# Editing a minibinder against a peroxiredoxin

The target is a thioredoxin-dependent peroxiredoxin from Pancrustacea.

Target sequence: MSNTVPAIGKPAPIFKGTAVVDGQFKEISLEDYKGKYVIFFFYPLDFTFVCPTEIIAFSDRVEEFRKIGCEVVACSTDSHFSHLAWINTPRKEGGLGTMKIPLLADKSMEVAKAYGVLKDDEGIAFRGLFVIDGKQNLRQVTINDLPVGRDVDETLRLVQAFKFTDEHGEVCPAGWKPGSKTMKADPAGSKEYFQNEN

Starting binder: QELSEEEVEELIEALLKGFREFMDGEMSEKQFVMLLKVALNYGPKYIREFYDRIKSRRQRRFLMRILRRHFGDDVVDEIFRRRHHQ

Folding the sequences together gives this model.
């Protein structure tokens, strides 16, 4: 019952624990985000050279997510004291600097196991990213091996597309971006799309 | 800045893990020093408790060199000064 990637379309596993929020320790849980989309992502270790750029990018751009009803939460198996030290480290010295997103401490490794991203032999997480909708169902999963970070633009695009289909009952075709045409998820609706695109 | 007993244990565990990662070359000396600064901001007793949890005399001496290099002899002497009454 552990370290298995959760199923798309089912309730996401609960994440909870102590996070660093605005430089302070605060208890957070997935349950606190009911009604909002959540981007929940793991990184392997505090104080690595690759992790800072990705986490910083999500933090610096978090308002783009918040404007569309989505929060962003980062997580590793390091303690909240380690998270605080990394946040207190200036970016020019390999730190995160001030963060606009929570850094959740999964010191027990139970959250990483529940999300199927724990690298058992090292006690760290693979770079998993999980799109969780406002009903707290899992909509999308990305898992990268340790050396390759995730793309903020693609993450934002996915949230925008899912929220659009949630609201309109339409399908977003391959490569869809906000403002692109969509089709209805039935034979009549798809015919309308192809006729209009011509 | 008073930590609960549970928080103290978590801080000491974070310091021990960070020290191991530093000694193994997975964390830079500068990065480990930032973790030490977090502990010192809560109080010098947490550095003493971390030190006391290290069983290896060689590793204790290594930690003392790091502490003196980054905090200076006067600060380190003050951190460990109260041991003669305990």
């Amino acid at each position: 019952m552990s370290n298995t990637v959760p199923a798309i379309g089912k309730p996401a596993p609960i994440f909870k624990g102590t996070a660093v929020v605005d430089g302070q320790f605060k208890e957070i849980s997935l349950e606190d985000y009911k009604g909002k989309y959540v981007i929940f992502f793991f990184y392997p270790l505090d104080f690595t050279f690759v992790c800072p750029t990705e986490i910083i990018a999500f933090s610096d751009r978090v308002e783009e997510f918040r404007k569309i009803g989505c929060e962003v939460v980062a997580c590793s198996t390091d303690s909240h004291f380690s998270h605080l030290a990394w946040i207190n480290t200036p970016r020019k010295e390999g730190g995160l600097g001030t963060m606009k997103i929570p850094l959740l401490a999964d010191k027990s490794m139970e959250v990483a196991k529940a999300y199927g991203v724990l690298k058992d032999d090292e006690g760290i997480a693979f770079r998993g990213l999980f799109v969780i909708d406002g009903k707290q169902n899992l909509r999308q999963v990305t898992i990268n091996d340790l050396p390759v970070g995730r793309d903020v633009d693609e993450t934002l695009r996915l949230v925008q597309a899912f929220k659009f289909t949630d609201e309109h009952g339409e399908v977003c075709p391959a490569g869809w971006k906000p403002g692109s045409k969509t089709m209805k998820a039935d034979p009549a609706g798809s015919k309308e799309y192809f006729q209009n695109e011509n | 800045q008073e930590l609960s007993e549970e928080e103290v244990e978590e801080l000491i565990e974070a310091l021990l893990k960070g020290f191991r990662e530093f000694m193994d070359g997975e964390m830079s000396e500068k990065q480990f020093v930032m973790l030490l600064k977090v502990a010192l901001n809560y109080g010098p007793k947490y550095i003493r408790e971390f030190y006391d949890r290290i069983k290896s005399r060689r590793q204790r001496r290594f930690l003392m060199r790091i502490l003196r290099r980054h905090f200076g002899d006067d600060v380190v002497d003050e951190i460990f000064r109260r041991r003669h009454h305990q």

All structures and outcomes here are computed rather than measured, with each effect drawn from a comparison of predicted interfaces.

## The contact faces of helices 1 and 2

The first variant combines Q31F and V38F in helix 2. On this prediction, the pair would bind more weakly than the starting design, which remains the baseline. Binder Gln31 originally rests against target Phe47, and binder Val38 against target Leu84 and Ala85. With both replaced, no reliable binding pose emerges. The rings may be too bulky, though either edit could be responsible.

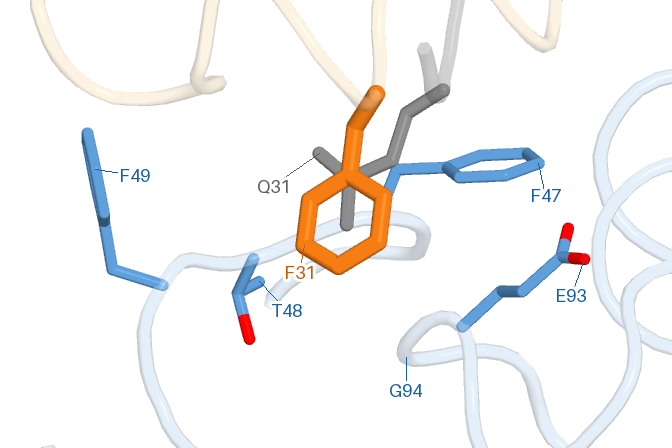
Q31F, with the old side chain in gray, the new one in orange, and target Phe47, Thr48, Phe49, Glu93 and Gly94 in blue. The close-ups each come from a single predicted structure, whose polar contacts are dashed; the description keeps to bonds found in a majority of the models.

Against the baseline, the L11M variant loses on predicted affinity. Leu11, in binder helix 1, lies against target Phe81, whereas the methionine variant cannot be placed with confidence. Both residues are hydrophobic, so leucine's branched, less flexible shape may be what suits the ring.

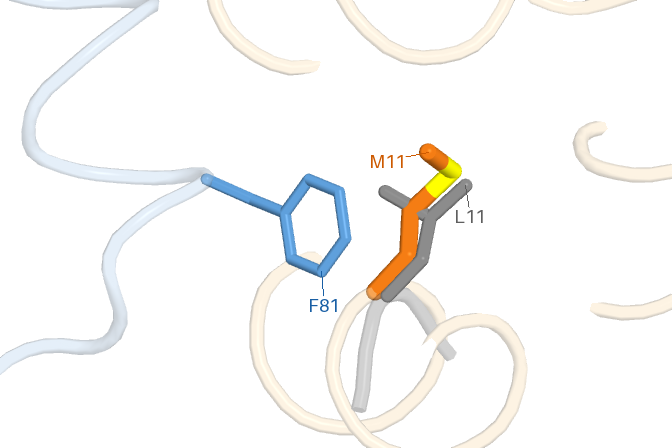
L11M beside target Phe81.

Farther along helix 1, E21N leaves predicted affinity about unchanged and is not kept. Neither glutamate nor asparagine holds a steady contact with the target, which suggests that the negative charge matters little here.

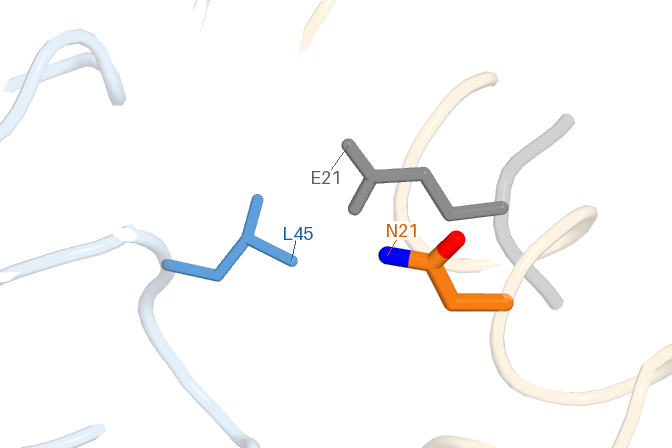
E21N with target Leu45.

Modelling K17E, E21L and L35N together places the variant below the baseline. Beforehand, binder Lys17 forms a salt bridge with target Asp78, binder Leu35 meets target Ala85, and position 21 has no regular partner. Afterward, the pose is uncertain. Setting an acid opposite an acid and making a hydrophobic contact polar are both plausible costs.

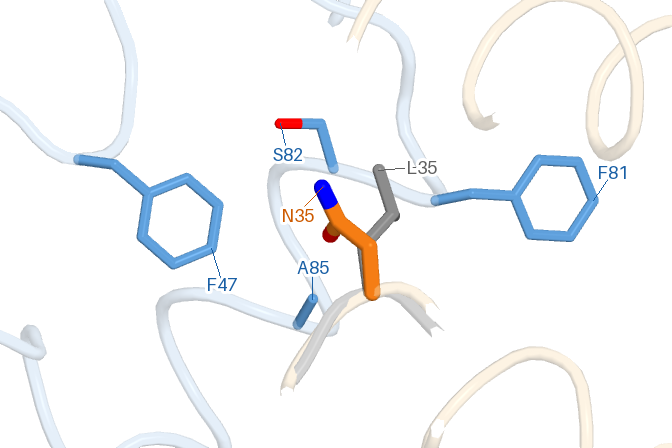
L35N, laid onto the earlier design's pose, with target Phe47, Phe81, Ser82 and Ala85.

Predicted affinity after L11G, L35E and Y42H is reduced. In the baseline, binder Leu11 and Tyr42 both contact target Phe81 while binder Leu35 covers target Ala85. The variant has no dependable pose. All three edits remove nonpolar surface, and glycine can also loosen a helix, so no single cause stands out.

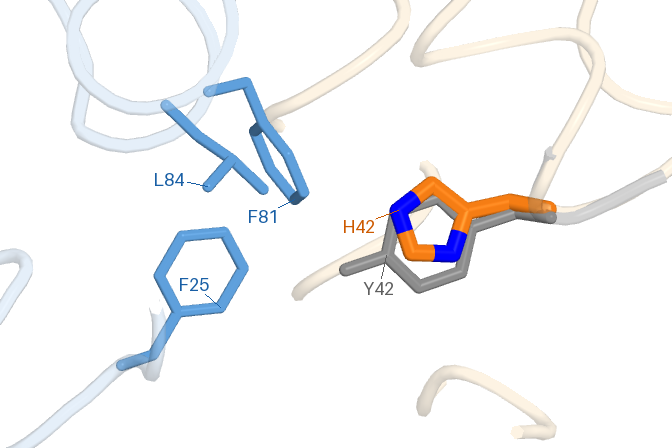
Y42H, laid onto the earlier design's pose, with target Phe25, Phe81 and Leu84.

## Helix 2 and the loop before it

On this prediction, M34A would make binding stronger. Met34 in binder helix 2 leans on target Thr89, while alanine meets target Phe47 and Ala85 instead. The shorter side chain may let the helix settle closer to this surface. M34A enters the baseline.

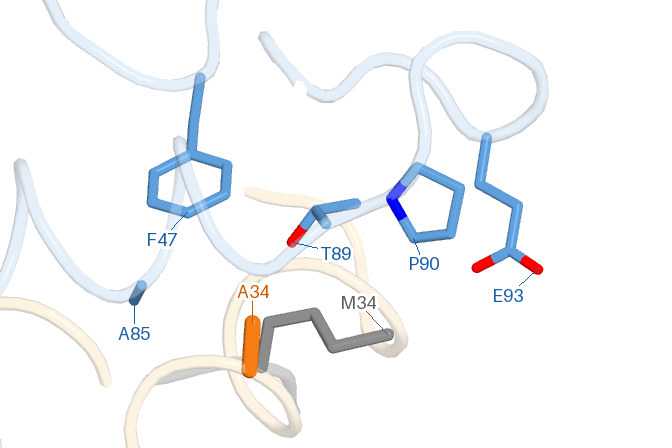
M34A among target Phe47, Ala85, Thr89, Pro90 and Glu93.

Against the new baseline, the S28T variant roughly ties on predicted affinity. Ser28 in the binder's loop has no steady partner, and threonine only grazes target Phe49, while binder Ala34 loses touch with target Phe47. The edit is not adopted.

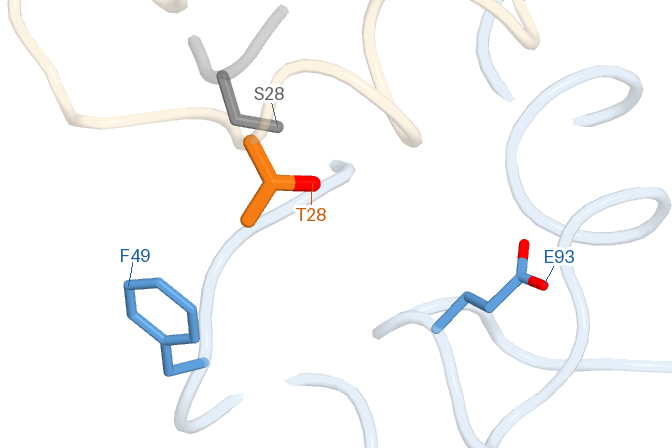
S28T near target Phe49 and Glu93.

Pairing A34V with Y42W lowers this binder's predicted affinity. Binder Ala34 had contacted target Phe47 and Ala85, and binder Tyr42 target Phe81, but the variant finds no convincing placement. Both edits enlarge an interface residue, so crowding at either site is a reasonable inference.

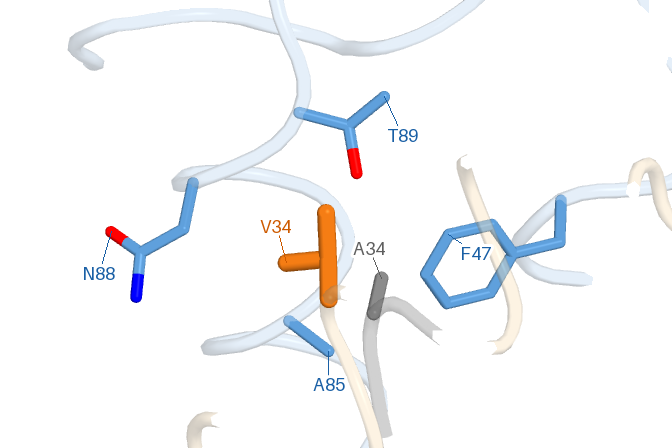
A34V with target Phe47, Ala85, Asn88 and Thr89.

Modelling V38S against the target places it far below the baseline. Binder Val38 sits against target Leu84 and Ala85, and with serine the pose becomes unreliable. This lone edit isolates the position: a small hydroxyl group is probably a poor substitute for valine's methyl groups on a nonpolar patch.

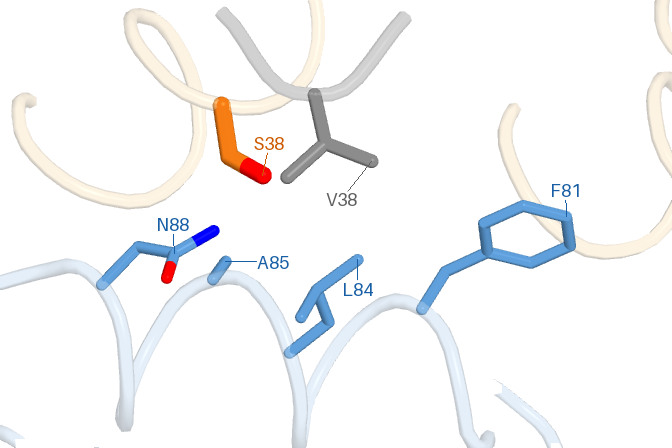
V38S facing target Phe81, Leu84, Ala85 and Asn88.

Predicted affinity after S28T, K30A and L67I is greatly improved. None of the three original residues has a steady target contact. Now binder Ala30 lies against target Glu93, and binder Thr28 brushes target Phe49 and Glu93, while Ile67 in helix 4 still has no partner. Binder Gln31 moves its hydrogen bond from the backbone of target Phe47 to that of Gly94, and binder Ala34 leaves target Phe47.

Since S28T alone was neutral, K30A is a tempting explanation, perhaps letting helix 2 approach the target loop. No variant isolates it, however. All three edits are carried forward.

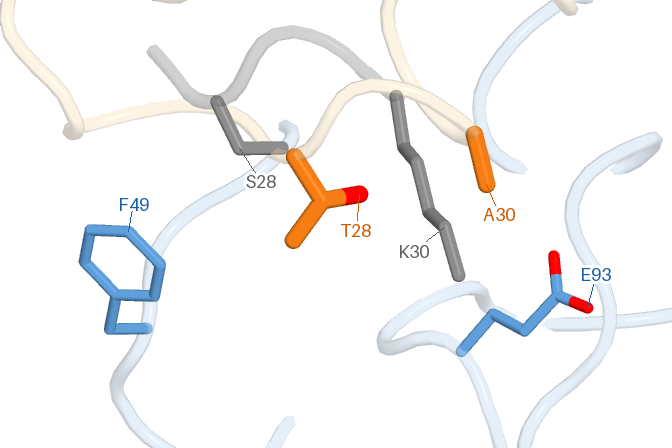
S28T and K30A beside target Phe49 and Glu93.

## Helix 1 and the neighbouring surfaces

On this prediction, E10Q with A14S would strengthen binding. Binder Glu10 contacts target Phe81 in the baseline, and glutamine reaches target Lys107 as well. Binder Ala14 only skims target Ser79 and Phe81, whereas serine forms a hydrogen bond with Ser79. Binder Glu7 and Val38 also gain contact with target Phe81. The added hydroxyl may help seat the helix, but the gain belongs to the pair, and both edits are kept.

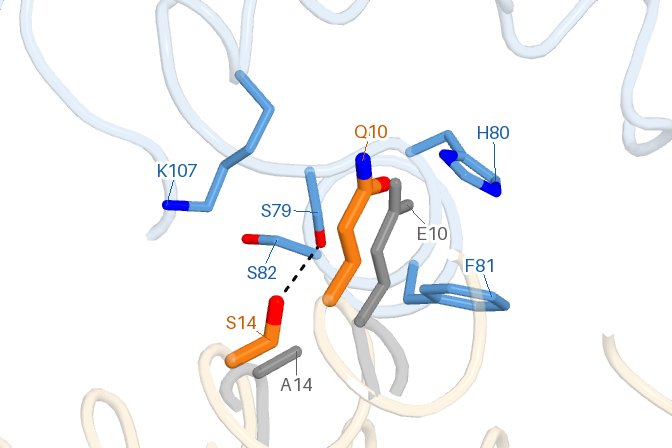
E10Q and A14S with target Ser79, His80, Phe81, Ser82 and Lys107.

Against this baseline, the variant carrying M27L, A30H and L35S loses heavily on predicted affinity. The binder's Met27 had met target Phe47, its Ala30 target Glu93, and its Leu35 target Phe47 and Ala85. No trustworthy pose remains. Histidine may crowd the target loop, or serine may leave hydrophobic surface uncovered, and a cost from M27L cannot be excluded.

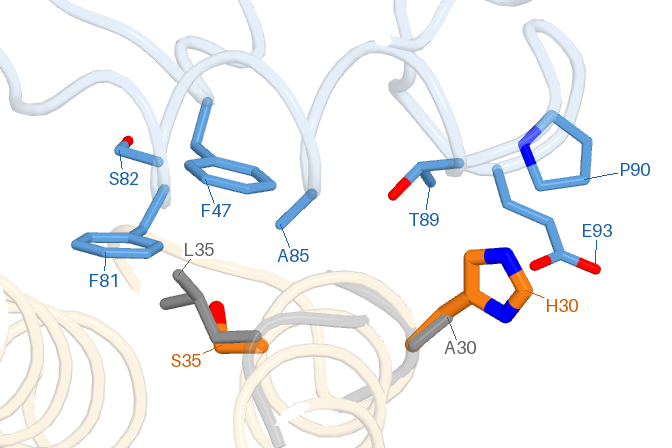
L35S and A30H, laid onto the earlier design's pose, with target residues including Phe47, Ala85 and Glu93.

The single edit S14Y sharply lowers predicted affinity. Binder Ser14 hydrogen-bonds to target Ser79, while the tyrosine variant cannot be positioned reliably. Tyrosine also has a hydroxyl, but carries it on a large ring that probably does not fit a site that accepts alanine and serine.

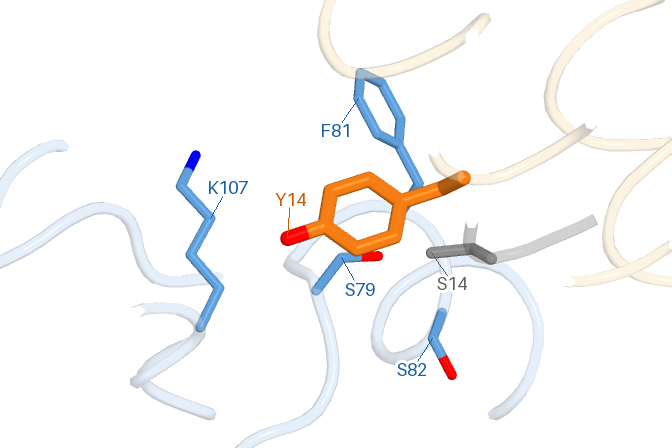
S14Y near target Ser79, Phe81, Ser82 and Lys107.

Modelling L3V, E26K and L35Q together puts the variant below the baseline. Shortening binder Leu3 reduces its packing against target Phe81 to a glancing touch. Binder Lys26 grazes target Phe47 and Phe49 as glutamate did, and binder Gln35 retains leucine's partners, target Phe47 and Ala85. Elsewhere, binder Glu7 gains a hydrogen bond to target His80, and binder Ala30 loses target Glu93. The loss may reflect looser packing or a polar amide on a nonpolar surface.

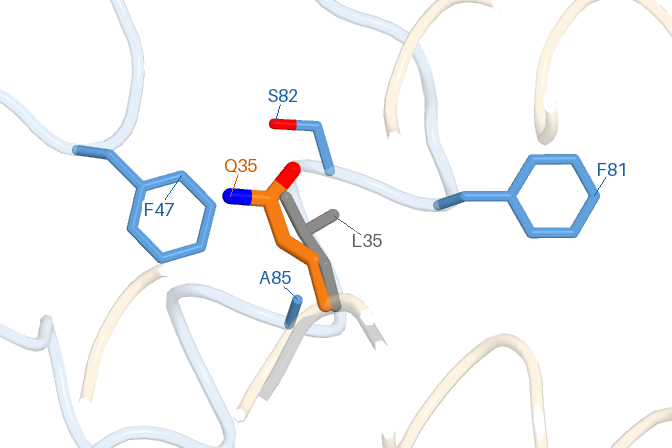
L35Q with target Phe47, Phe81, Ser82 and Ala85.

Predicted affinity after E21M is improved. Binder Glu21 has no steady contact, methionine just reaches target Asp46, and binder Leu35 loses target Phe47. These contacts do not readily explain the gain. Because E21N removed the same charge without benefit, methionine's length or nonpolar character may matter. E21M joins the baseline.

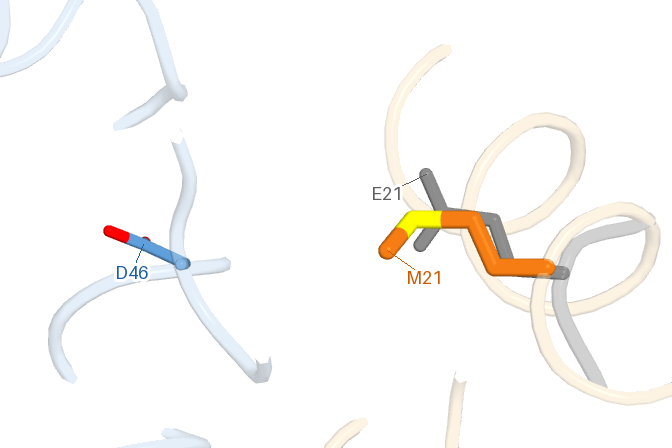
E21M near target Asp46.

## Around the target's Phe47 and Phe81

On this prediction, M27A, Q31S and A34S together would make binding stronger. Binder Ala27 keeps only a trace of methionine's contact with target Phe47. Binder Ser31 stays against that ring but gives up glutamine's packing and backbone hydrogen bond at target Gly94. Binder Ser34 retains target Ala85 and adds a hydrogen bond to target Thr89.

Nearby, binder Thr28 now hydrogen-bonds to the backbone of target Glu93, and binder Leu35 regains target Phe47. Shorter side chains at 27 and 31 may permit a closer fit, though the contributions cannot be separated. All three edits are kept.

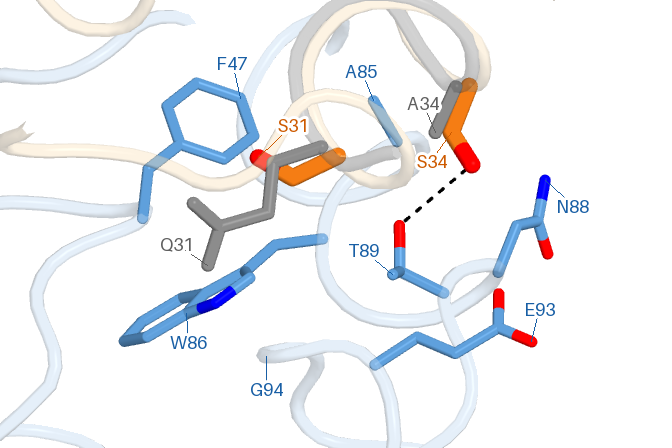
Q31S and A34S with target residues including Phe47, Ala85, Thr89, Glu93 and Gly94.

Against the updated baseline, the L11F and Y42V variant loses by a wide margin on predicted affinity. Binder Phe11 contacts target Phe81 as leucine did, but binder Val42 lacks tyrosine's contact with that ring, and binder Gln10 loses it too. Valine is probably too short, although the larger residue at 11 could also disturb the cluster.

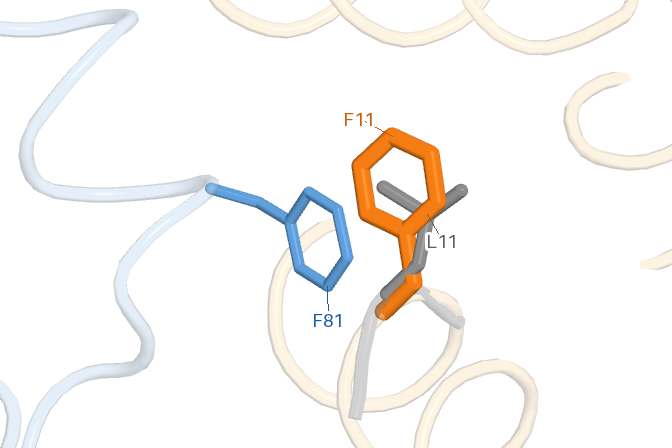
L11F beside target Phe81.

Combining E13Y, E26Y and L35V greatly lowers predicted affinity. Binder Glu13's salt bridge with target Lys107 becomes simple packing with tyrosine. Binder position 26 still brushes target Phe47, Thr48 and Phe49, and binder Val35 keeps target Phe47 and Ala85. The lost charge pair is the most visible cost, but valine may also fill its site less well than leucine.

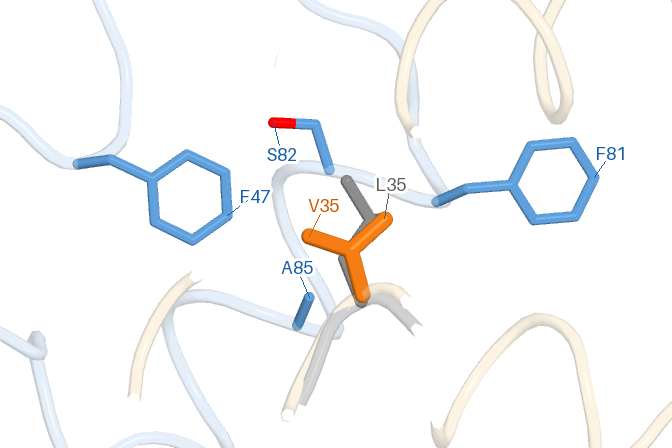
L35V with target Phe47, Phe81, Ser82 and Ala85.

## The whole interface

The best design carries E10Q, A14S, E21M, M27A, S28T, K30A, Q31S, M34S and L67I. It has a confidently modelled interface and is predicted to bind far better than the start.

Final binder: QELSEEEVEQLIESLLKGFRMFMDGEATEASFVSLLKVALNYGPKYIREFYDRIKSRRQRRFLMRIIRRHFGDDVVDEIFRRRHHQ

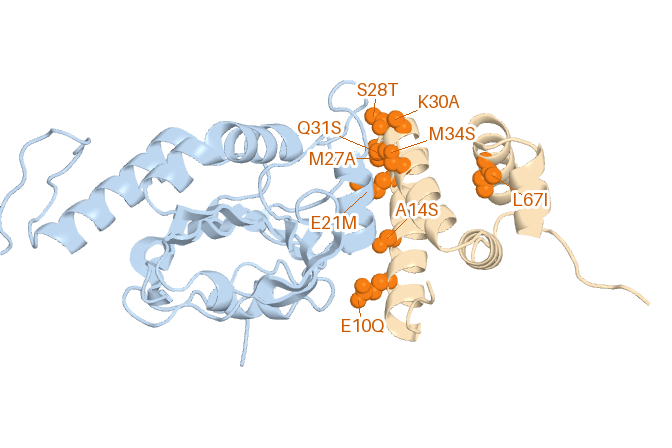
The final complex, with the target in pale blue, the binder in pale orange, and side chains that differ from the start as orange spheres.

The predictions favor a hydrophobic centre over target Phe81, Leu84 and Ala85. Binder Leu11, Val38 and Tyr42 gather around target Phe81, supported by the binder's Leu3, Glu7 and Gln10. Binder Leu35 spans target Ala85 and Phe47, a ring that binder Met21 also contacts in the final model. Single edits support leucine at 11, methionine at 21 and valine at 38, while the case for Leu35 and Tyr42 rests on combined edits.

Around this centre, the favored side chains are charged or small. Binder Glu13 and Lys17 pair with target Lys107 and Asp78, respectively. Binder Ser14, Thr28 and Ser34 hydrogen-bond to target Ser79, the Glu93 backbone and Thr89, while compact binder Ala30 and Ser31 rest against target Glu93 and Phe47.

The predictions argue most directly against a large ring at binder position 14 and a small polar residue at 38. With less certainty, they also discourage bulky replacements at 30, 31 and 34, polar residues at 35, replacing Tyr42, and breaking either salt bridge.